User: My target is a YHS domain-containing (seleno)protein from Thiohalocapsa halophila: MSRKPLASTLLWAVLILTAPLTVQPEVTTPGDAAPAIGGYSPVSYFTVGRPEKGSPRYTGTHEGKVYWLTSAEQVQRFEADPDTYAPVFPDHCPYSLSLGRSVAIDPRNFLIMGDNLLLFHASAEMDTIARELEAEGPDKMLDRARSNLMRMRF

My starting nanobody is: QVQLQESGGGLVQPGGSLRLSCAASGFTVSSYNMGWFRQAPGKEREFVAASRKPDGSTNYADSVKGRFTISTDNAKNTVYLQMNSLNSGDTAVYYCAAWFRFYTGDGQTLTLEYWGQGTQVTVSS

Predicted complex (target, then binder):
Amino acid sequence: MSRKPLASTLLWAVLILTAPLTVQPEVTTPGDAAPAIGGYSPVSYFTVGRPEKGSPRYTGTHEGKVYWLTSAEQVQRFEADPDTYAPVFPDHCPYSLSLGRSVAIDPRNFLIMGDNLLLFHASAEMDTIARELEAEGPDKMLDRARSNLMRMRF
Amino acid sequence: QVQLQESGGGLVQPGGSLRLSCAASGFTVSSYNMGWFRQAPGKEREFVAASRKPDGSTNYADSVKGRFTISTDNAKNTVYLQMNSLNSGDTAVYYCAAWFRFYTGDGQTLTLEYWGQGTQVTVSS
């Protein structure tokens, strides 16, 4: 990776919704499925540009998985377009999948590519992942990841 | 292998127009931030135009605003720079670039950048 004069600032103004939250421990049901992506909101990556923990009080479902969101407004956004917000591989690092390995994601390591949320494994390998993607490109990695996932499940 | 290949440069008279093309392979231009930069002899490379994701917003350097337009053709996987009302200050090698940012759990950002080889634009005096 190199530094370049591409530094138009992200004037992406993060409007942090400061709605008063009444946090209550109301989710105590044994056997509730664990939330996808460790309970991080899939919407916050797009709207505030960072991983944020959601709440079991605000949920959405997509492709058999439960996602936690940070607010009712995020639930509405998620339900209106779940294919955009849900990560491409909710259980697996796509880089590791492209190499034929199943490695769990860390929701704090992410990339948004167009309308796609990608979540990667451990922060210690992100420099290596970035260098290999620079050489090959993420689209080719994704194609291999999809193909390898299909082979692993069948 | 990611590749960016510029074309369409050449010699043009002041006031004339030129369209630069940047053909991409190994990735889909609609998924990335795309842009044009230029470098005149003896000067540092400078920003010209960008089309950013996710919203597709465009940005231009003040010196080209109103005269240059960045656009994409997703079917051809190609980015264009339409240059109108050219003047001698536009003489430079023009580079196509693509970039995206990784965000890591330690709060850092890693930027990947892909660059073309450049195409010469010369505005005759």

Where do they meet?

Expert: All structures and binding effects here are computed predictions, not measurements. Numbering runs sequentially along each chain rather than following an antibody scheme.

The site spans the target's strand from Phe110 to Met113, its flanking loops, and helical residues between Ser123 and Lys140. The nanobody's CDR3 loop lies against both strand and helices, while CDR1 reaches target Met113, Gly114 and Asp139. Each step is compared with the parent, meaning the best design so far.

User: What does Trp99Val do in CDR3?

Expert: The modelled interaction gets weaker, so the parent stays. Trp99 has no consistent target contact, and the variant cannot be placed reliably, so contacts don't explain the loss. The large ring may support the loop's shape.

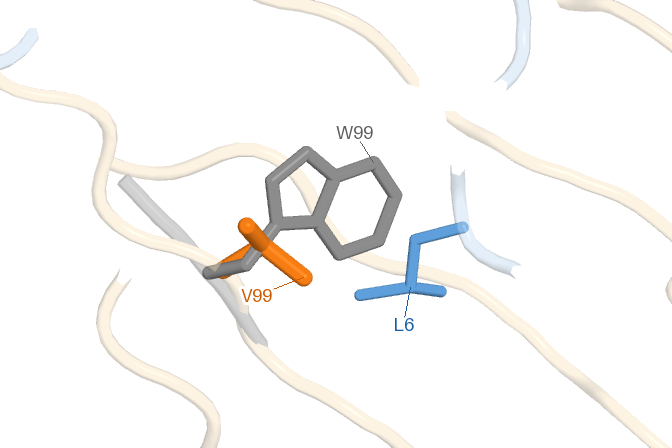
Trp99Val is overlaid on the parent's pose near target Leu6, with the old side chain gray, the new one orange and target residues blue. Only one of the repeated predictions is pictured each time, with dashes for its possible hydrogen bonds; only those that persist from model to model count as bonds in the text.

User: And Tyr103Arg?

Expert: Predicted affinity decreases sharply, and the swap is dropped. Tyr103 rests against target Phe110, and their backbones share a hydrogen bond. The variant's position is uncertain, but a flexible, charged side chain is plausibly a poor substitute for a ring there.

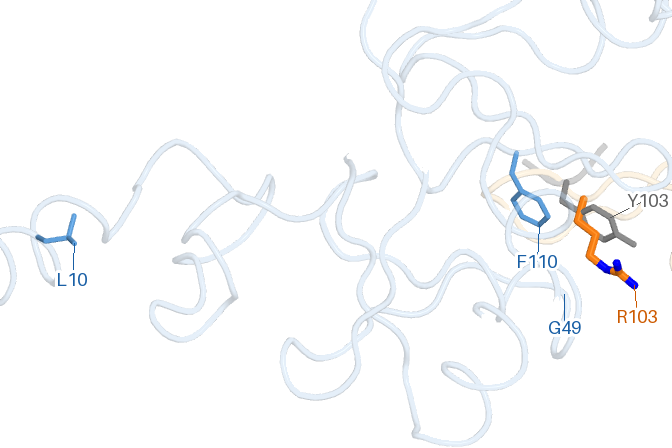
Tyr103Arg is shown with target Leu10, Gly49 and Phe110.

User: What about Thr104Asp next door?

Expert: It is predicted to bind more weakly, so threonine stays. Thr104 touches target Met126, and no dependable pose emerges with aspartate. A negative charge may be unwelcome against that nonpolar side chain.

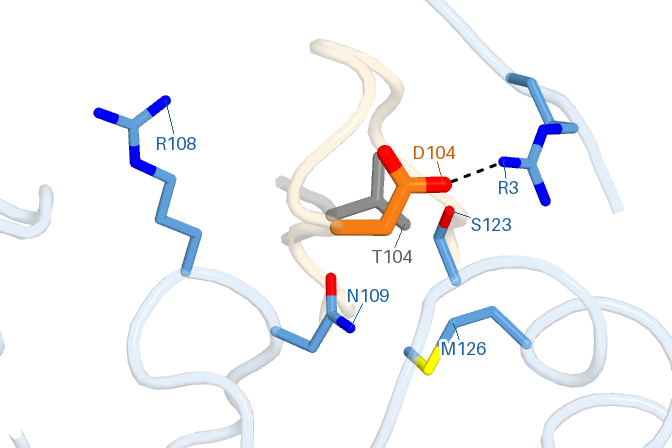
Thr104Asp appears with target Arg108, Asn109, Ser123 and Met126.

User: How does Ser31Thr fare in CDR1?

Expert: Predicted affinity is about the same, and the parent stands. Both residues contact target Met113 and form a backbone hydrogen bond with target Gly114, so the added methyl group seems to offer nothing new.

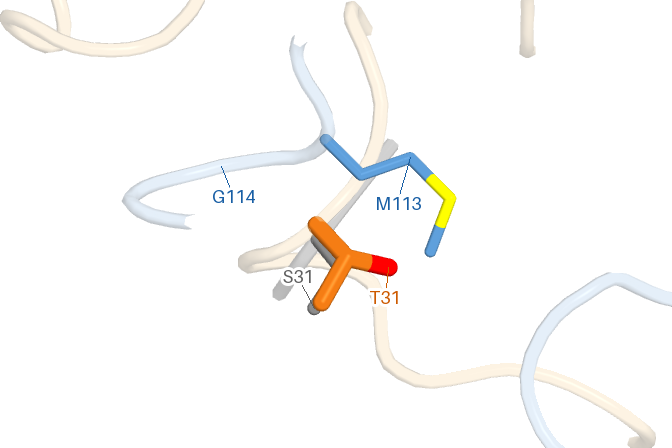
Ser31Thr is shown beside target Met113 and Gly114.

User: And Thr28Ala?

Expert: The modelled interaction holds level, so the swap isn't adopted. Thr28 hydrogen-bonds to target Asp139 through both backbone and side chain, whereas alanine only grazes it and the pose shifts. Those bonds may be dispensable, or the shift may compensate.

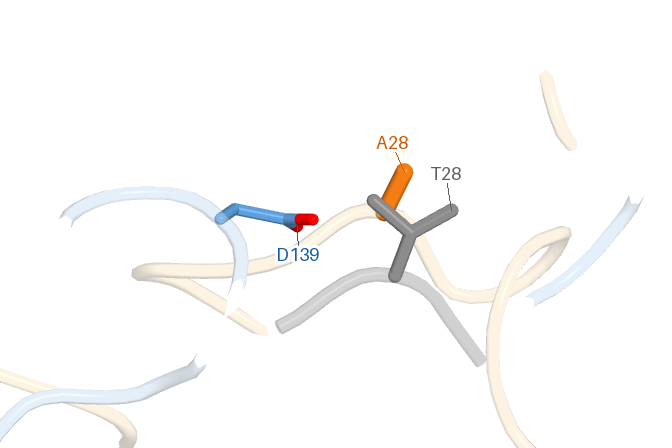
Thr28Ala is shown near target Asp139.

User: What happens with Phe100Ser + Phe102Glu in CDR3?

Expert: The pair is predicted to bind far more weakly and is discarded. Phe100 lies against target Leu111 and Pro138, while Phe102 sits among target Leu111, Phe120, Met126, Ile129, Ala130 and Leu133. The variant has no trustworthy pose. Polar side chains probably suit this hydrophobic patch poorly, though the step cannot apportion blame.

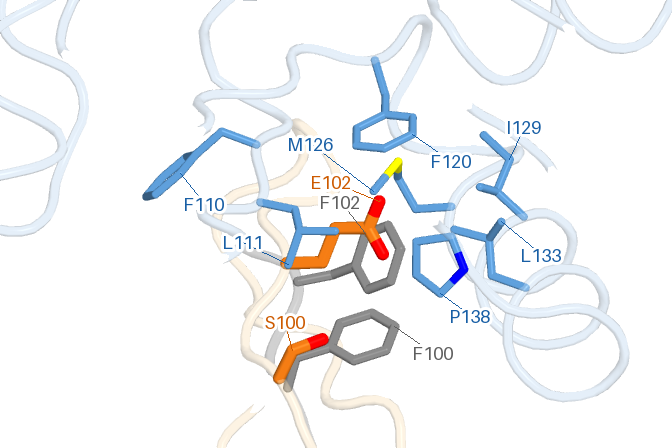
Phe100Ser + Phe102Glu is overlaid on the parent's pose among target Leu111, Phe120, Met126, Leu133 and Pro138.

User: What about Phe27Pro in CDR1?

Expert: Predicted affinity hardly moves, so Phe27 remains. Proline settles against target Asp139, which phenylalanine only brushes. Binder Tyr114 gains a hydrogen bond to the backbone of target Glu134, but binder Tyr32 loses target Met113, and these changes may cancel.

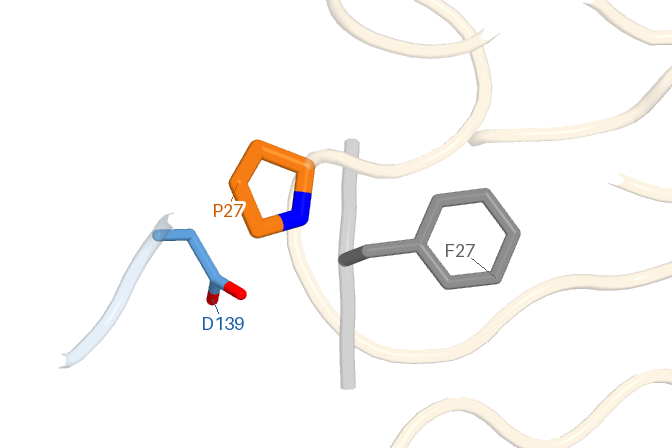
Phe27Pro is shown near target Asp139, with the parent overlaid on the new pose.

User: And Gly105Trp + Asp106Pro in CDR3?

Expert: The modelled interaction gets much weaker, and neither swap is kept. Gly105 uses its backbone to hydrogen-bond with target Arg108, Asn109 and Ser123, while Asp106 just skims that serine. The variant cannot be positioned with confidence. Tryptophan's bulk, proline's rigidity or both could disrupt this close approach.

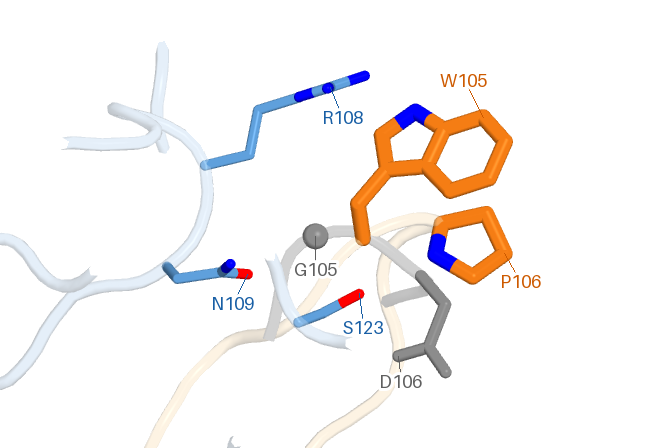
Gly105Trp + Asp106Pro appears with target Arg108, Asn109 and Ser123.

User: What does Phe102Leu do?

Expert: Predicted affinity increases, making this the new parent. Leucine keeps target Met126, Ala130 and Leu133 but gives up the ring's contacts with target Leu111, Phe120 and Ile129. Lost contacts don't explain a gain, but perhaps a smaller hydrophobic side chain fits more comfortably against the helix.

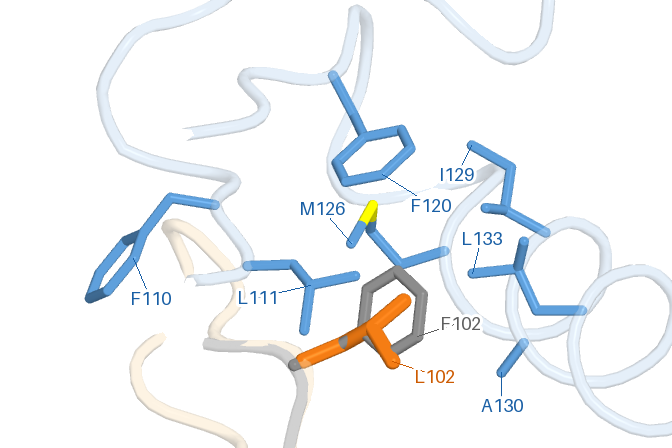
Phe102Leu is shown among target Leu111, Phe120, Met126, Ile129, Ala130 and Leu133.

User: How does Tyr103Arg fare on this parent?

Expert: It is predicted to bind more weakly, so tyrosine stays. Arginine retains the packing and backbone bond with target Phe110 and adds a hydrogen bond to the backbone of target Gly49. However, binder Gly105 loses its bond to target Ser123. The new bond apparently cannot make up for that loss and the missing ring.

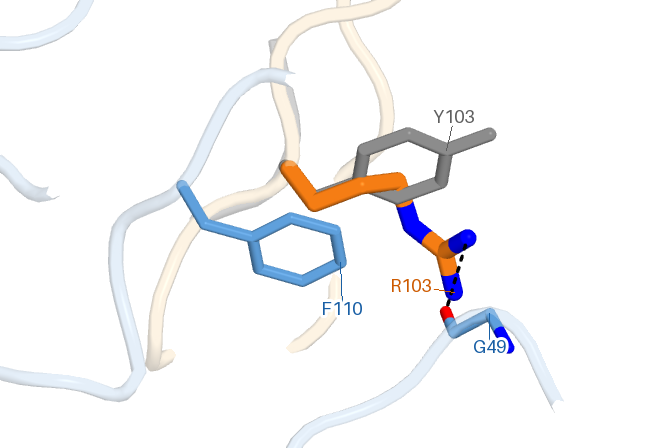
Tyr103Arg is shown with target Gly49 and Phe110.

User: What about Ser31Asn + Lys53Ser, in CDR1 and CDR2?

Expert: The modelled interaction gets stronger, and both swaps enter the parent. Asn31 keeps serine's contacts and also presses against target Gly114. Ser53 lightly touches that glycine, whereas Lys53 has no lasting contact. Binder Pro54 now meets it too, and binder Tyr32 trades target Met113 for packing and a hydrogen bond with target Asp139. A closer fit around the target loop may be the reason, but neither swap can be credited alone.

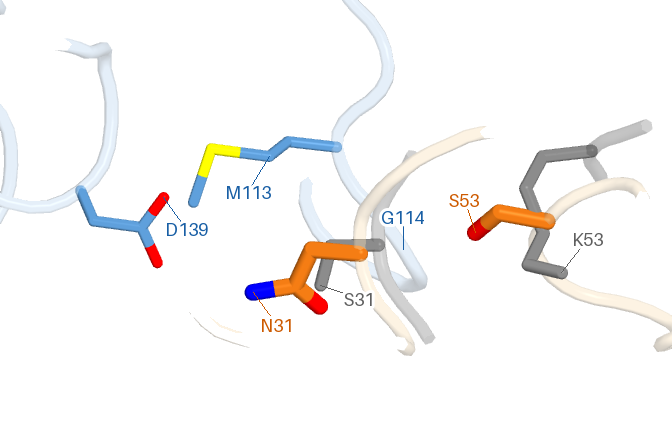
Ser31Asn + Lys53Ser appears with target Met113, Gly114 and Asp139.

User: And the reversal, Leu102Phe?

Expert: Predicted affinity decreases, so leucine is retained. The ring regains target Leu111 and Ile129, and binder Thr28 gains a backbone bond to target Asp139. Yet binder Phe100 loses target Leu133, and binder Tyr32 no longer leans on Asp139. The larger side chain may displace its neighbours, consistent with the earlier preference for leucine.

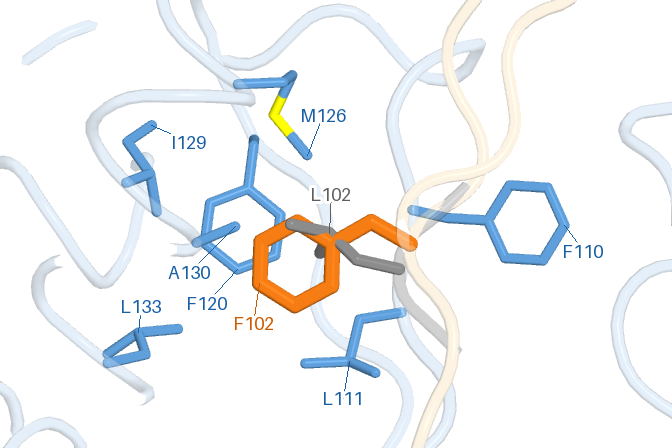
Leu102Phe is shown among target Leu111, Phe120, Met126, Ile129, Ala130 and Leu133.

User: What does Phe100Leu do?

Expert: This design is predicted to bind more tightly and becomes the parent. Leu100 keeps target Leu111 and exchanges target Leu133 and Pro138 for Met113 on the strand. Binder Leu102 moves from target Leu133 to Leu111, and binder Leu110 picks up target Met126 and Asp127. Trimming the ring seems to let CDR3 settle differently over the hydrophobic patch.

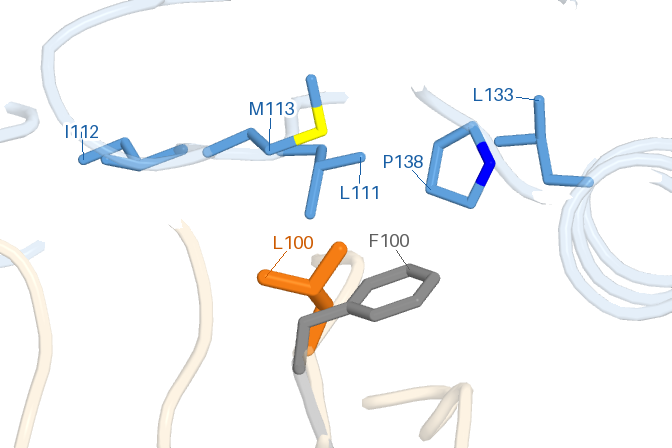
Phe100Leu is shown with target Leu111, Met113, Leu133 and Pro138.

User: And Leu102Glu?

Expert: Predicted affinity decreases steeply, and the parent stays. Leu102 nestles against target Leu111, Met126 and Ala130, while glutamate yields no reliable pose. Here the swap is isolated, and the likely cost is burying a charge among nonpolar residues.

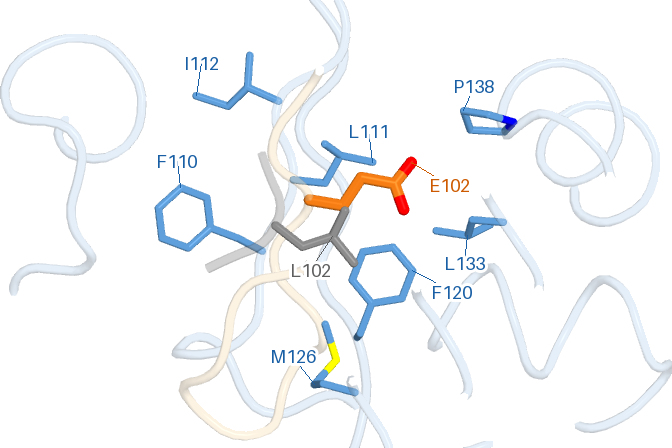
Leu102Glu is overlaid on the parent's pose near target Leu111, Phe120, Met126 and Leu133.

User: What about Leu112Tyr, further along CDR3?

Expert: The modelled interaction gets far weaker, so the swap is rejected. Leucine contacts target Ala130, Leu133, Glu134 and Pro138. Tyrosine adds a hydrogen bond to the backbone of Ala130 but loses Pro138. Binder Tyr32 also loses that proline, and binder Leu110 leaves target Met126 and Asp127. The longer side chain may wedge the surfaces apart.

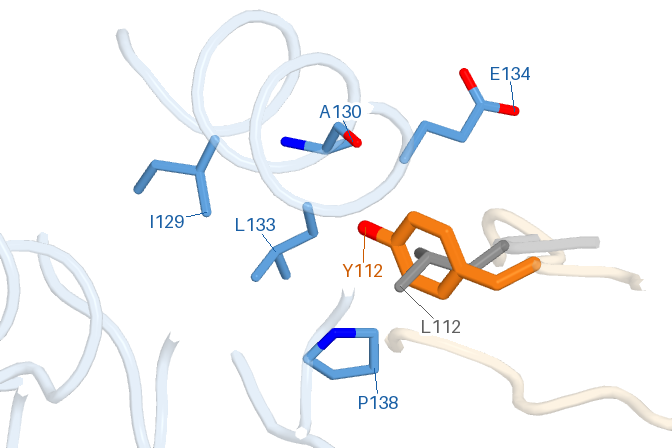
Leu112Tyr appears with target Ala130, Leu133, Glu134 and Pro138.

User: How does Asn31Tyr + Tyr103Trp fare?

Expert: Predicted affinity is essentially unchanged, and neither is carried forward. Tyr31 keeps target Met113 and the backbone bond to target Gly114, but its packing moves from that glycine to target Asp139. Trp103 engages target Phe110 as tyrosine does. Binder Thr28 gains hydrogen bonds to Asp139, and binder Leu100 replaces Leu112 against target Pro138. Both swaps look tolerated, though opposing effects could be hidden.

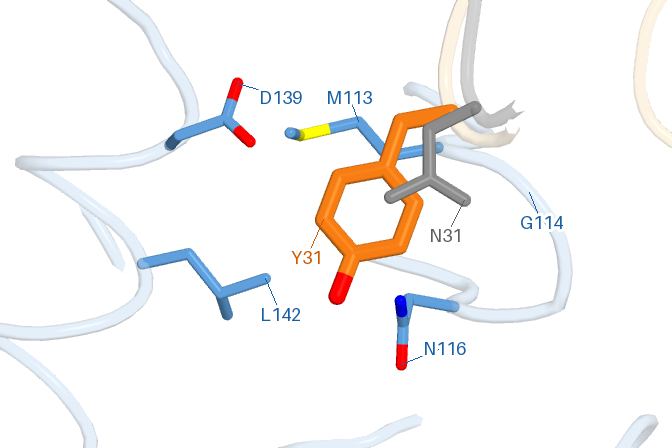
Asn31Tyr is shown with target Met113, Gly114 and Asp139.

User: And Tyr103Phe?

Expert: The modelled interaction is about as strong, so the parent stands. Phenylalanine preserves the packing and backbone bond with target Phe110, although binder Leu110 loses target Asp127. Tyrosine's hydroxyl therefore appears unnecessary.

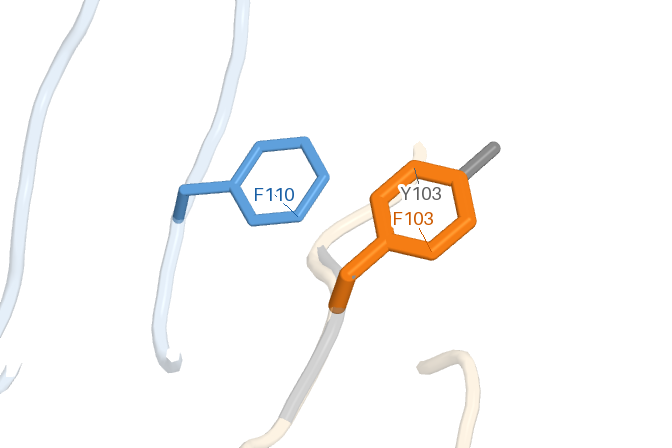
Tyr103Phe is shown beside target Phe110.

User: Which design is best overall?

Expert: The one carrying Ser31Asn + Lys53Ser + Phe100Leu + Phe102Leu. It is predicted to bind far more tightly than the start, with a confidently modelled interface.

Its sequence is: QVQLQESGGGLVQPGGSLRLSCAASGFTVSNYNMGWFRQAPGKEREFVAASRSPDGSTNYADSVKGRFTISTDNAKNTVYLQMNSLNSGDTAVYYCAAWLRLYTGDGQTLTLEYWGQGTQVTVSS

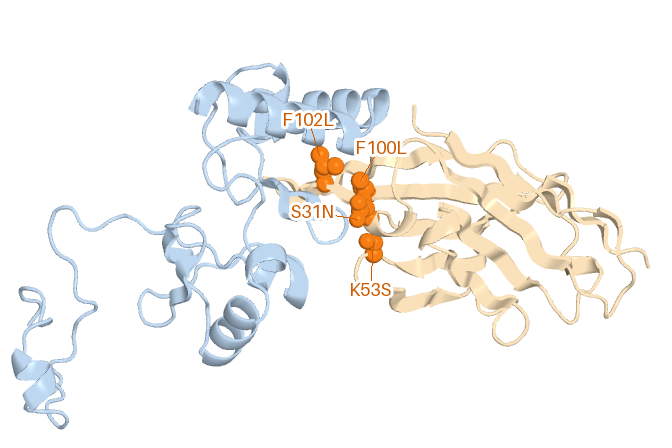
The whole final complex shows the target in pale blue and the binder in pale orange, with side chains that differ from the start as orange spheres.

User: What does this target want from a binder?

Expert: The predictions favor medium-sized hydrophobic side chains over the patch around target Leu111, Met126, Ala130 and Leu133. Leucine outperforms phenylalanine at binder positions 100 and 102, and tyrosine at 112, while binder Leu110 adds packing along the helix.

They also favor an aromatic ring at binder position 103, whose backbone pairs with target Phe110, and keeping binder Thr104, Gly105 and Asp106, where the glycine supplies backbone hydrogen bonds. Around target Gly114, binder Asn31 and Ser53 help as a pair, although position 31 keeps its backbone bond with every side chain tried.

They disfavor negative charge at binder positions 102 and 104, arginine at 103, tryptophan with proline at 105 and 106, and valine in place of Trp99. An extra contact or hydrogen bond is no guarantee of higher predicted affinity, especially when neighbouring residues lose theirs.